The surface covered by this antibody Fv lies mostly on helices and loops near the C-terminus of GstB, a glutathione S-transferase from Pseudomonadota. It combines a hydrophobic patch, a charged loop and a helix face where small alanines sit among arginines. Every structure and binding outcome described here is computed rather than measured.

Target sequence: MLKIIGRVTSGNVMKPLWLAEEIGLEYEQIDLGGSFGGNDDPLYRAKNPMGLVPTIDDDGFILWESNTITRYLAAKHAPGTLCPADPQTRAMAETWMDWKLTAINPVMFPIFWGLVRTKPEDRDQGAIDAAIERGITLWGILDKHLANRDYIAGDALTIGDIPLGPQAFRWFELVKDRPAMPNLEAWYARLRARPAYKKICMNPLV

Starting Fv: VH: QITLKESGPTLVKPTQTLTLTCTFSGFSLDESGEEVSWIRQPPGKALEWLASISWSGYKSYNPSLKSRLTVTKDTSKNQVVLTMTNMDPVDTATYYCARLQLFILDYWGQGTLVTVSS VL: DIQMTQSPSSLSTSVGDRVTITCRASQDILIFVAWYQQKPGKAPKLLIYDASDLQSGVASRFSGSGSGTDFTFTISSLQPEDVATYFCQQDVRYPFTFGQGTKLEIK

Predicted starting complex, target first:
């Protein structure tokens, strides 16, 4: 039985959860992190030396790093579909997975923390506005890429989409005053129409 | 337990400004994902979405009416206020406020009929 | 703006009958249609969202289907309390737009 360890409100935990729901993979979700605590438990740290979420336990195989978990599960359970068989298609998908970590996360963290986790009277609005401006530039790059694609790597959902889905929900929920990005908006609407995305990613931000 | 209620004048003269207040309970506009929308229904006609205001303070307006509409909130009082300028007899309608959550208008107030006549 | 066109504009049937109302969007809205019931002098009540998902507390005789531009709302067995006007609404993008309504009556 696959175990996915981490609170369901974590954007990174949503990656393997969403993938598992898309392919009908049976799993046990285990609460840890955030208000549940347990990050500093020595037994948990033996599994994940960073003390972060998610971590999976796949019948004794322990793995952490949510993008790596996403690739592992897709390769094992959805080869040729969520995990593209063609090396060039796979590499394109993985480019956007890495881009999410290096480009999107740094702008989305100040937006999320400032608007969700910080009381209005304590907000650094200048930092939030600056992050939104960078976010408009970066999400605009993805908008342009999607001009002739239904999904990031082509006509179907792949590992290229999975890391960006939870961040897209945050972007569209938190940044209402934004320039038109019709291809990004169409992509997001396609995600919202998927039962697995609705179940896993479209929950109130906390 | 989620409720919304509209209040304000029921009769307005042409050219006057309409101000309506939505008072709600069972949720707060301090909570992420919560929004309040204004929708109107002229007698015997289709519903028309007017405006929304989100928990973060962002506002959306129907483009056909945006020059006449202002929506504001007072989160501490659980109130949202709609202002509509230059009222005309064609604006006679029942005005509703409703909760908008994740694109869904799931709880509506009872509505208030506003008649515009001289 | 996305136009929502409902058919028929009125309908008169008997208790126990199957009722079908259709709604067509002027452009592809995927699954993003909601259906509302409105009784005279009352606010709309949400019945169905995302084309086919039943709102909590709504009777199972109500259902919805469709995607793209063509959507159907069904009452499997009409009850006396179902006399109302029914509206579709798209929520894929602003401005949200509504169908003109279908007035349902009992013979």
């Amino acid at each position: 039985m696959l175990k996915i360890i981490g609170r369901v409100t974590s954007g990174n935990v949503m990656k393997p959860l969403w993938l598992a729901e898309e392919i009908g993979l049976e799993y046990e979700q285990i609460d840890l992190g955030g208000s549940f605590g347990g990050n500093d438990d020595p037994l948990y740290r033996a599994k994940n030396p960073m003390g972060l979420v998610p971590t999976i336990d796949d019948d004794g195989f322990i793995l952490w790093e949510s993008n790596t978990i996403t690739r592992y599960l897709a390769a094992k359970h959805a080869p040729g579909t969520l995990c593209p068989a063609d090396p060039q298609t796979r590499a394109m998908a993985e480019t956007w997975m890495d881009w999410k970590l290096t480009a999107i996360n740094p702008v989305m963290f100040p937006i999320f923390w400032g608007l969700v986790r910080t009381k209005p009277e304590d907000r650094d609005q200048g930092a939030i506005d600056a992050a939104i401006e960078r976010g408009i530039t970066l999400w605009g790059i993805l908008d342009k890429h999607l001009a002739n694609r239904d999904y990031i790597a082509g006509d179907a959902l792949t590992i290229g989409d999975i890391p960006l889905g939870p961040q897209a929900f945050r972007w569209f929920e938190l940044v209402k005053d934004r320039p038109a990005m019709p291809n990004l908006e169409a992509w997001y609407a396609r995600l919202r129409a998927r039962p697995a995305y609705k179940k896993i990613c479209m929950n109130p931000l906390v | 337990q989620i409720t919304l209620k509209e209040s304000g004048p029921t009769l307005v003269k042409p050219t006057q400004t309409l101000t309506l207040t939505c008072t709600f309970s069972g949720f707060s506009l301090d909570e992420s994902g919560e929004e309040v929308s204004w929708i109107r229904q002229p007698p015997g006609k289709a519903l028309e979405w007017l405006a929304s205001i989100s928990w973060s303070g962002y506002k959306s307006y129907n483009p056909s009416l945006k020059s006449r509409l202002t929506v504001t909130k007072d989160t501490s009082k659980n109130q949202v206020v709609l202002t509509m300028t230059n009222m005309d007899p064609v604006d006679t309608a029942t005005y509703y406020c409703a909760r908008l959550q994740l694109f869904i208008l799931d709880y509506w107030g009872q509505g208030t009929l506003v008649t515009v006549s001289s | 703006d996305i136009q929502m066109t409902q058919s028929p504009s009125s309908l008169s049937t008997s208790v126990g009958d199957r009722v079908t109302i259709t709604c067509r969007a002027s452009q592809d809205i995927l699954i993003f249609v909601a259906w509302y019931q409105q009784k005279p002098g009352k606010a709309p009540k949400l019945l169905i969202y995302d084309a086919s998902d039943l709102q909590s507390g709504v009777a199972s005789r109500f259902s919805g289907s469709g995607s793209g531009t063509d959507f159907t709302f069904t009452i499997s067995s009409l009850q006396p309390e179902d006399v109302a006007t029914y509206f579709c609404q798209q929520d894929v993008r602003y401005p949200f737009t509504f169908g003109q309504g279908t007035k349902l009556e009992i013979k």

Numbering runs sequentially along each chain and follows no antibody scheme. Binder residues are marked heavy-chain or light-chain, and all others belong to the target. Each design is compared with the parent sequence, the best one so far.

## Design 1

The replacements are F to P at heavy-chain position 103, in CDR-H3, and F to A at light-chain position 32, in CDR-L1. Both phenylalanines rest against R192, and the light-chain ring also covers A189 and A193. In the event of both replacements, predicted affinity will probably decrease sharply. No reliable complex emerges. Losing two rings from one helix face is a plausible cause, though their effects cannot be separated.

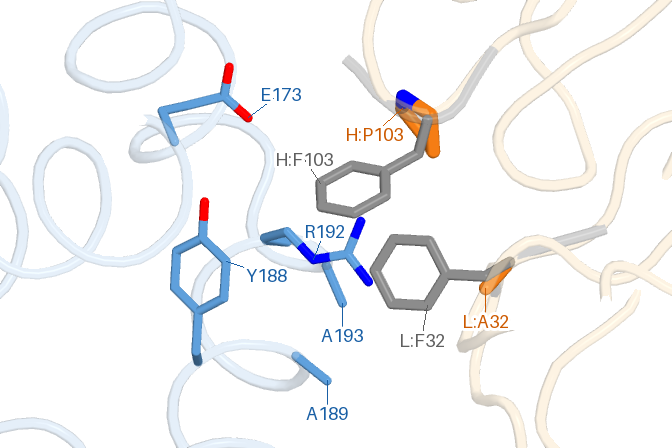
Light-chain F32 to A and heavy-chain F103 to P, laid onto the parent pose, with old side chains gray, new ones orange and target residues including A189, R192 and A193 blue. Dashes in these pictures mark polar contacts in a single prediction; some don't hold up in repeat predictions, and the text doesn't count them.

## Design 2

The light chain takes L to V at position 30, which contacts A189 and R190, and V to Y at position 92, which grazes A189 and R192. Were the binder to take on both, the predicted result would be a large loss of binding. Its placement becomes uncertain. Valine shortens the reach of CDR-L1, while tyrosine may crowd CDR-L3 against the helix.

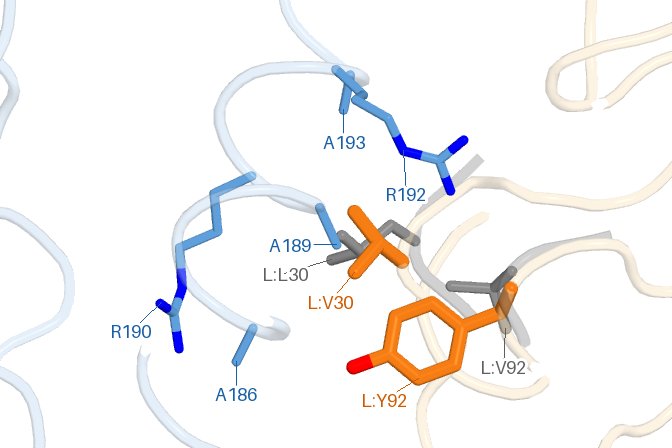
Light-chain L30 to V and V92 to Y beside A189, R190 and R192.

## Design 3

The sole replacement is W to R at heavy-chain position 55, where the CDR-H2 tryptophan lies against L115 and L174. The computed binding call is a large loss. No dependable pose remains, probably because a flexible, charged side chain substitutes poorly for a broad ring against two leucines.

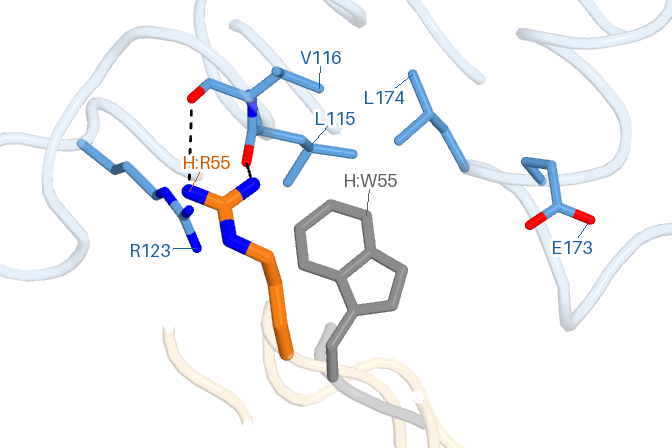
Heavy-chain W55 to R near L115, V116, R123 and L174.

## Design 4

The heavy chain takes Y to F at position 58, which contacts K176 and D177, and L to V at position 102, which contacts F169. The light chain takes L to Y at position 30, against A189 and R190, and D to N at position 91, at the fringe of R192. Given these replacements, the model would expect greatly diminished binding. The complex is too uncertain to show whether the lost hydroxyl, shorter side chain, added bulk or neutralized charge matters most.

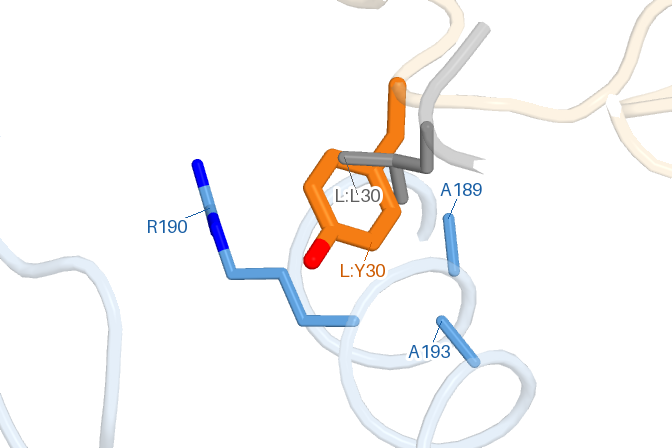
Light-chain L30 to Y beside A189, R190 and A193.

## Design 5

The replacement is E to Q at heavy-chain position 35, whose CDR-H1 glutamate forms a salt bridge with K176. If the binder takes it on, its modelled engagement will likely be severely impaired. The Fv has no well-defined position. Glutamine keeps nearly the same shape without the charge, which suggests that pairing with the lysine is important.

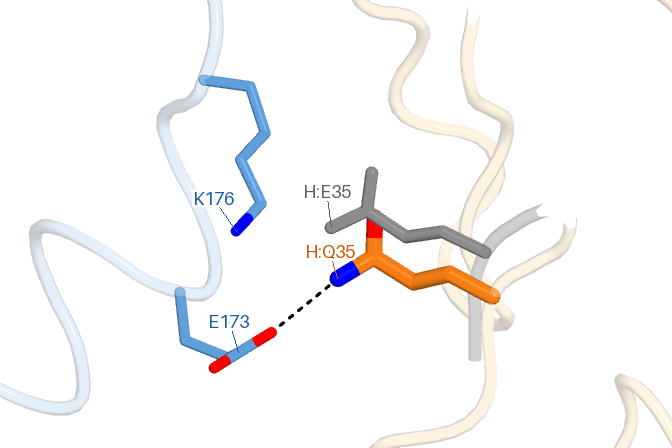
Heavy-chain E35 to Q with E173 and K176.

## Design 6

The heavy chain takes S to T at position 54, which has no steady contact, and W to L at position 55, against L115 and L174. The light chain takes L to Y at position 30, against A189 and R190, and I to R at position 31, against A193. In the event of these changes, predicted affinity will probably decrease. New contacts cannot be trusted, but leucine offers less surface than tryptophan, and arginine may suit an already basic helix poorly.

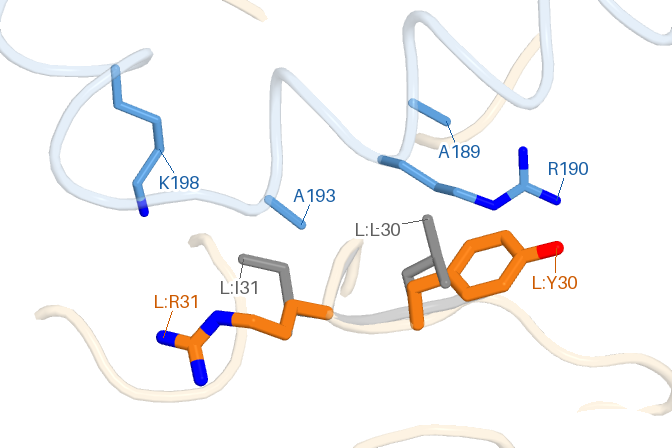
Light-chain L30 to Y and I31 to R, laid onto the parent pose near A189, R190, A193 and K198.

## Design 7

The replacement is F to Y at heavy-chain position 103, whose ring leans on R192. Were the binder to take it on, the result would be a large predicted improvement in binding. Tyrosine leans on the same arginine, so the contacts do not explain the gain, although a hydroxyl may suit these polar surroundings. This design becomes the parent sequence.

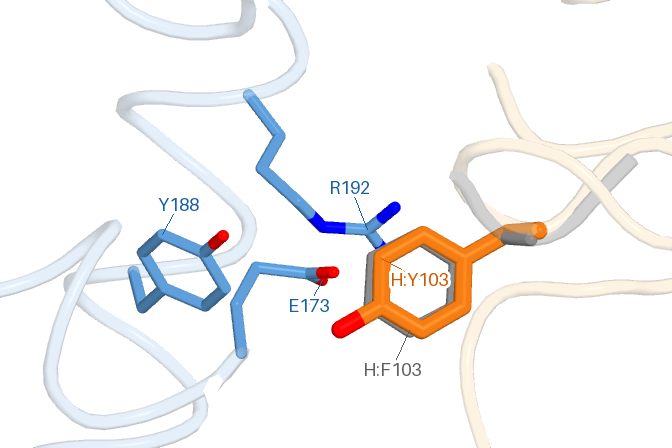
Heavy-chain F103 to Y among E173, Y188 and R192.

## Design 8

The light chain takes F to W at position 32, which covers A189, R192 and A193, and V to D at position 92, which brushes A189 and R192. The computed binding call for the pair is a large loss. The aspartate forms a salt bridge with R192, but the tryptophan retains only R192 and A193, and the binder sits differently. A new charge pair apparently cannot compensate for the altered fit.

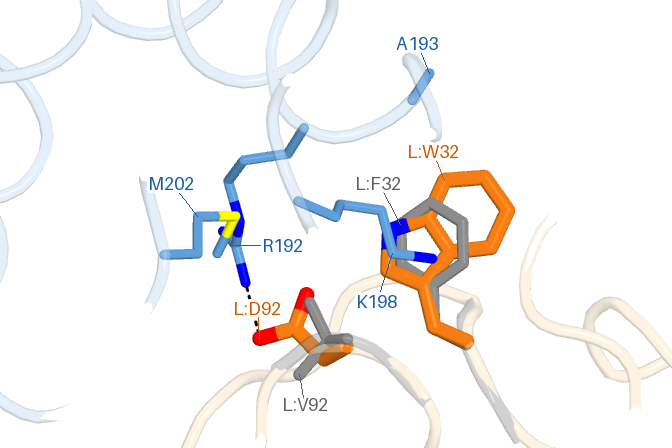
Light-chain F32 to W and V92 to D near R192 and A193, with the old binder laid onto the new pose.

## Design 9

The replacement is D to P at light-chain position 91, a CDR-L3 residue only just in reach of R192. Given this change, the model would expect greatly diminished binding. No clear binding arrangement results. Proline removes a negative charge and restricts the backbone, so it may disturb the loop as well as the attraction to arginine.

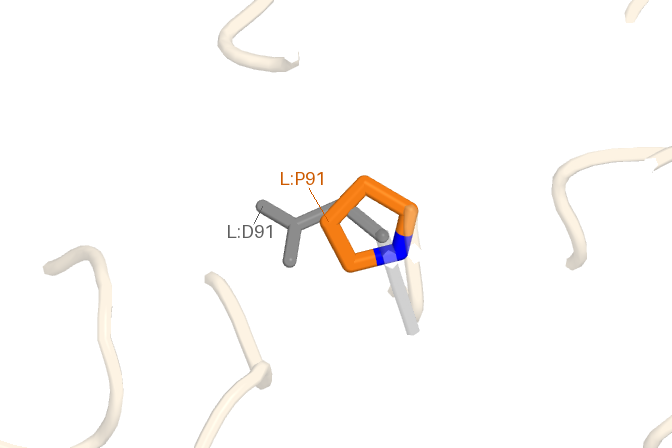
Light-chain D91 to P, with no target residue close enough to be drawn.

## Design 10

The heavy chain takes S to L at position 32 and Y to E at position 103. The serine touches L205 and hydrogen-bonds to its backbone, while the tyrosine rests on R192. If the binder takes on both, its modelled engagement will likely be enhanced. Leucine now meets L115, V116 and L174, and glutamate lightly touches K176. Hydrophobic burial or charge complementarity could account for the gain, and both replacements enter the parent sequence.

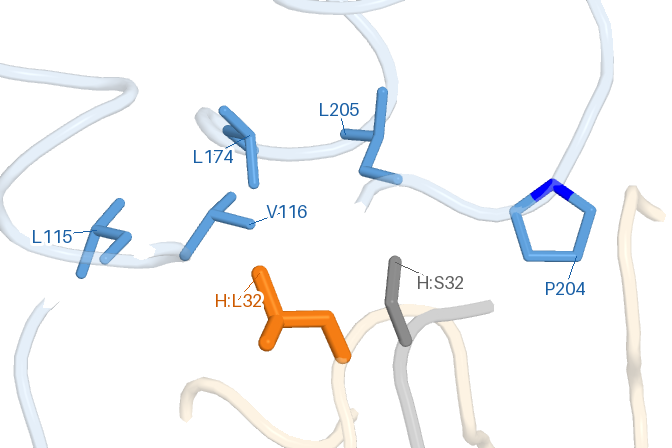
Heavy-chain S32 to L among L115, V116, L174 and L205.

## Design 11

The heavy chain takes S to H at position 54, G to D at position 57, Y to S at position 58 and Q to E at position 101. The old serine grazes K176, the tyrosine contacts K176 and D177, and the others have no steady partner. In the event of these replacements, predicted affinity will probably decrease.

Histidine hydrogen-bonds to the E173 backbone and contacts K176, while the new serine keeps K176 but loses D177. Neither new acid finds a partner, although heavy-chain E103 gains a salt bridge with K176. These mixed changes do not readily explain the decline.

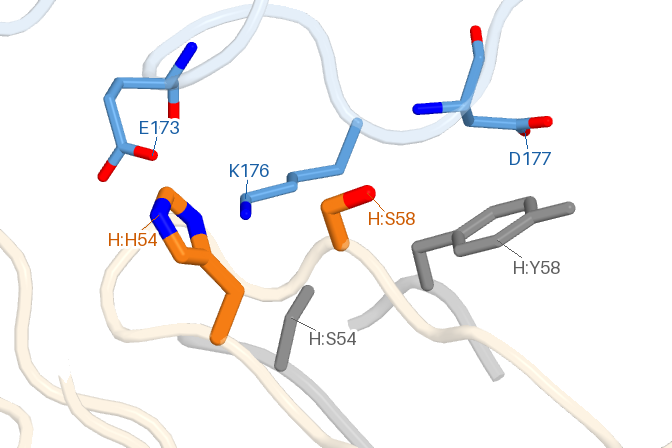
Heavy-chain Y58 to S and S54 to H beside E173, K176 and D177.

## Design 12

The heavy chain takes L to S at position 32, S to N at position 56 and Y to S at position 58. The old residues respectively contact L115, V116 and L174, graze K176, and lie against K176 and D177. The light chain takes L to V at position 30, currently against A189, R190 and A193. Were the binder to take on all four, the predicted result would be improved binding.

Heavy-chain S32 contacts P204 and regains its bond to the L205 backbone. Heavy-chain N56 and S58 both hydrogen-bond to the L174 backbone, the serine also bonds to that of K176, and heavy-chain K59 pairs backbone to backbone with D177. Heavy-chain W55 adds V116, and light-chain V30 keeps A189 and R190.

This closer fit of CDR-H2 plausibly outweighs two costs: light-chain D53 loses its salt bridge with K198, and heavy-chain E35 approaches the like charge of E173. All four replacements enter the parent sequence, with none isolated as the cause.

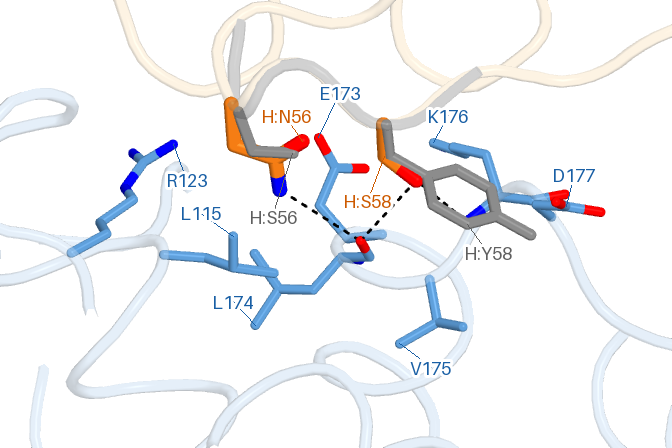
Heavy-chain Y58 to S and S56 to N along L174, K176 and D177, with the old binder laid onto the new pose.

## Design 13

The replacements are N to M at heavy-chain position 56, which bonds to the L174 backbone, and F to Y at light-chain position 32, over A189, R192 and A193. The computed binding call is a large loss. The pose is unresolved. Methionine lacks the hydrogen-bonding amide, and tyrosine may fit the alanine-rich face less well, so either could contribute.

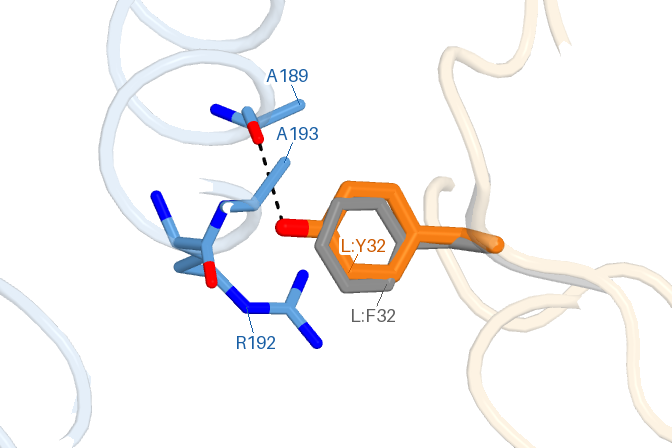
Light-chain F32 to Y against A189, R192 and A193.

## Design 14

The heavy chain takes N to D at position 56 and S to M at position 58, both bonded to target backbone around L174, plus L to W at position 102, against F169. The light chain takes V to Y at position 30, against A189 and R190. Given this set, the model would expect greatly diminished binding. Without a credible complex, lost hydrogen-bond donors and crowding by larger side chains remain only possible reasons.

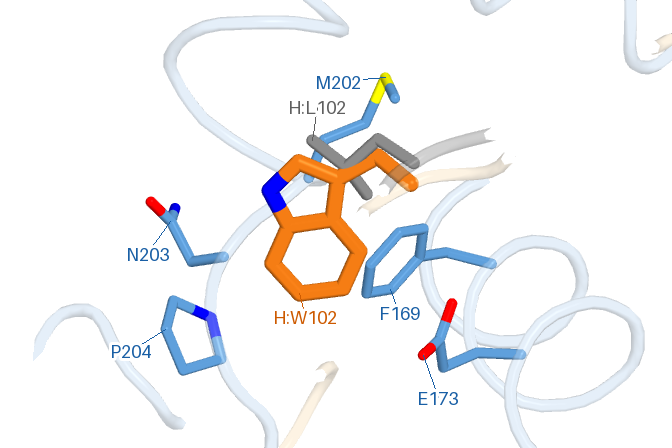
Heavy-chain L102 to W near F169, M202 and P204.

## Design 15

The heavy chain takes K to N at position 59, whose backbone bonds to D177, and S to Q at position 60, against K176. The light chain takes V to M at position 30, against A189 and R190, and F to Y at position 32, over A189, R192 and A193. If the binder takes these on, its modelled engagement will likely be severely impaired.

Glutamine, methionine and tyrosine preserve the earlier packing, and tyrosine adds hydrogen bonds to the A189 and A193 backbones. However, asparagine only skims K176 and D177, and heavy-chain S58 loses its bond to the K176 backbone. Salt bridges from heavy-chain K66 to D177 and light-chain D91 to R192 also disappear. These scattered losses seem to outweigh the local gains.

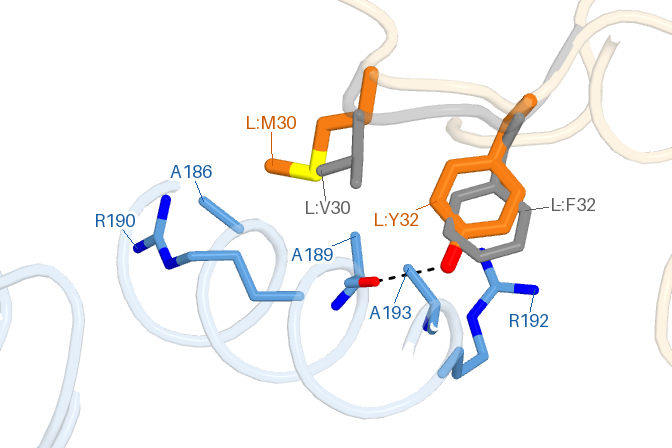
Light-chain F32 to Y and V30 to M beside A189, R190, R192 and A193.

## What the predictions favor

Design 12 is the best overall, with predicted binding far better than that of the start. It carries S to N at position 56, Y to S at position 58 and F to E at position 103 in the heavy chain, and L to V at position 30 in the light chain.

Final Fv: VH: QITLKESGPTLVKPTQTLTLTCTFSGFSLDESGEEVSWIRQPPGKALEWLASISWNGSKSYNPSLKSRLTVTKDTSKNQVVLTMTNMDPVDTATYYCARLQLEILDYWGQGTLVTVSS VL: DIQMTQSPSSLSTSVGDRVTITCRASQDIVIFVAWYQQKPGKAPKLLIYDASDLQSGVASRFSGSGSGTDFTFTISSLQPEDVATYFCQQDVRYPFTFGQGTKLEIK

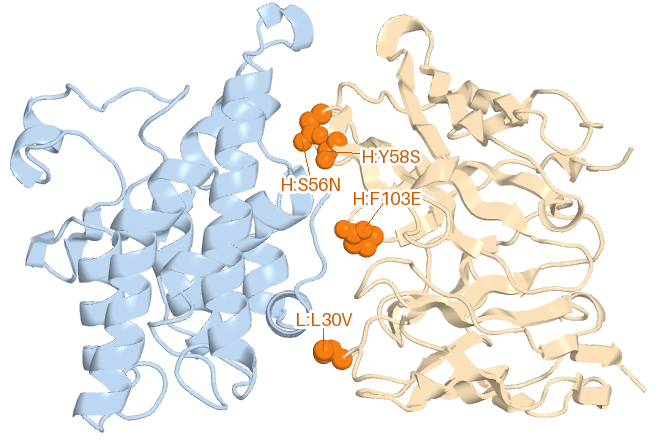
The final complex, with the target pale blue, the binder pale orange and side chains that differ from the start as orange spheres.

Around K176, the predictions favor acids and compact hydrogen-bond donors. Heavy-chain E35 and E103 pair with the lysine, while heavy-chain N56 and S58 bond to the nearby backbone. Tyrosine also outperforms phenylalanine at heavy-chain position 103. The hydrophobic surfaces take heavy-chain W55 against V116 and L174, and heavy-chain L102 against F169.

Along the helix bearing A189 and A193, the favored residues are the nonpolar light-chain V30, I31 and F32. They are flanked by salt bridges from light-chain D50 to K198, light-chain D91 to R192 and light-chain R93 to E185.

The clearest changes to avoid are glutamine at heavy-chain position 35, arginine at heavy-chain position 55 and proline at light-chain position 91. Every design that replaces light-chain F32 or puts tyrosine at light-chain position 30 also has poorer predicted binding, though always alongside other replacements.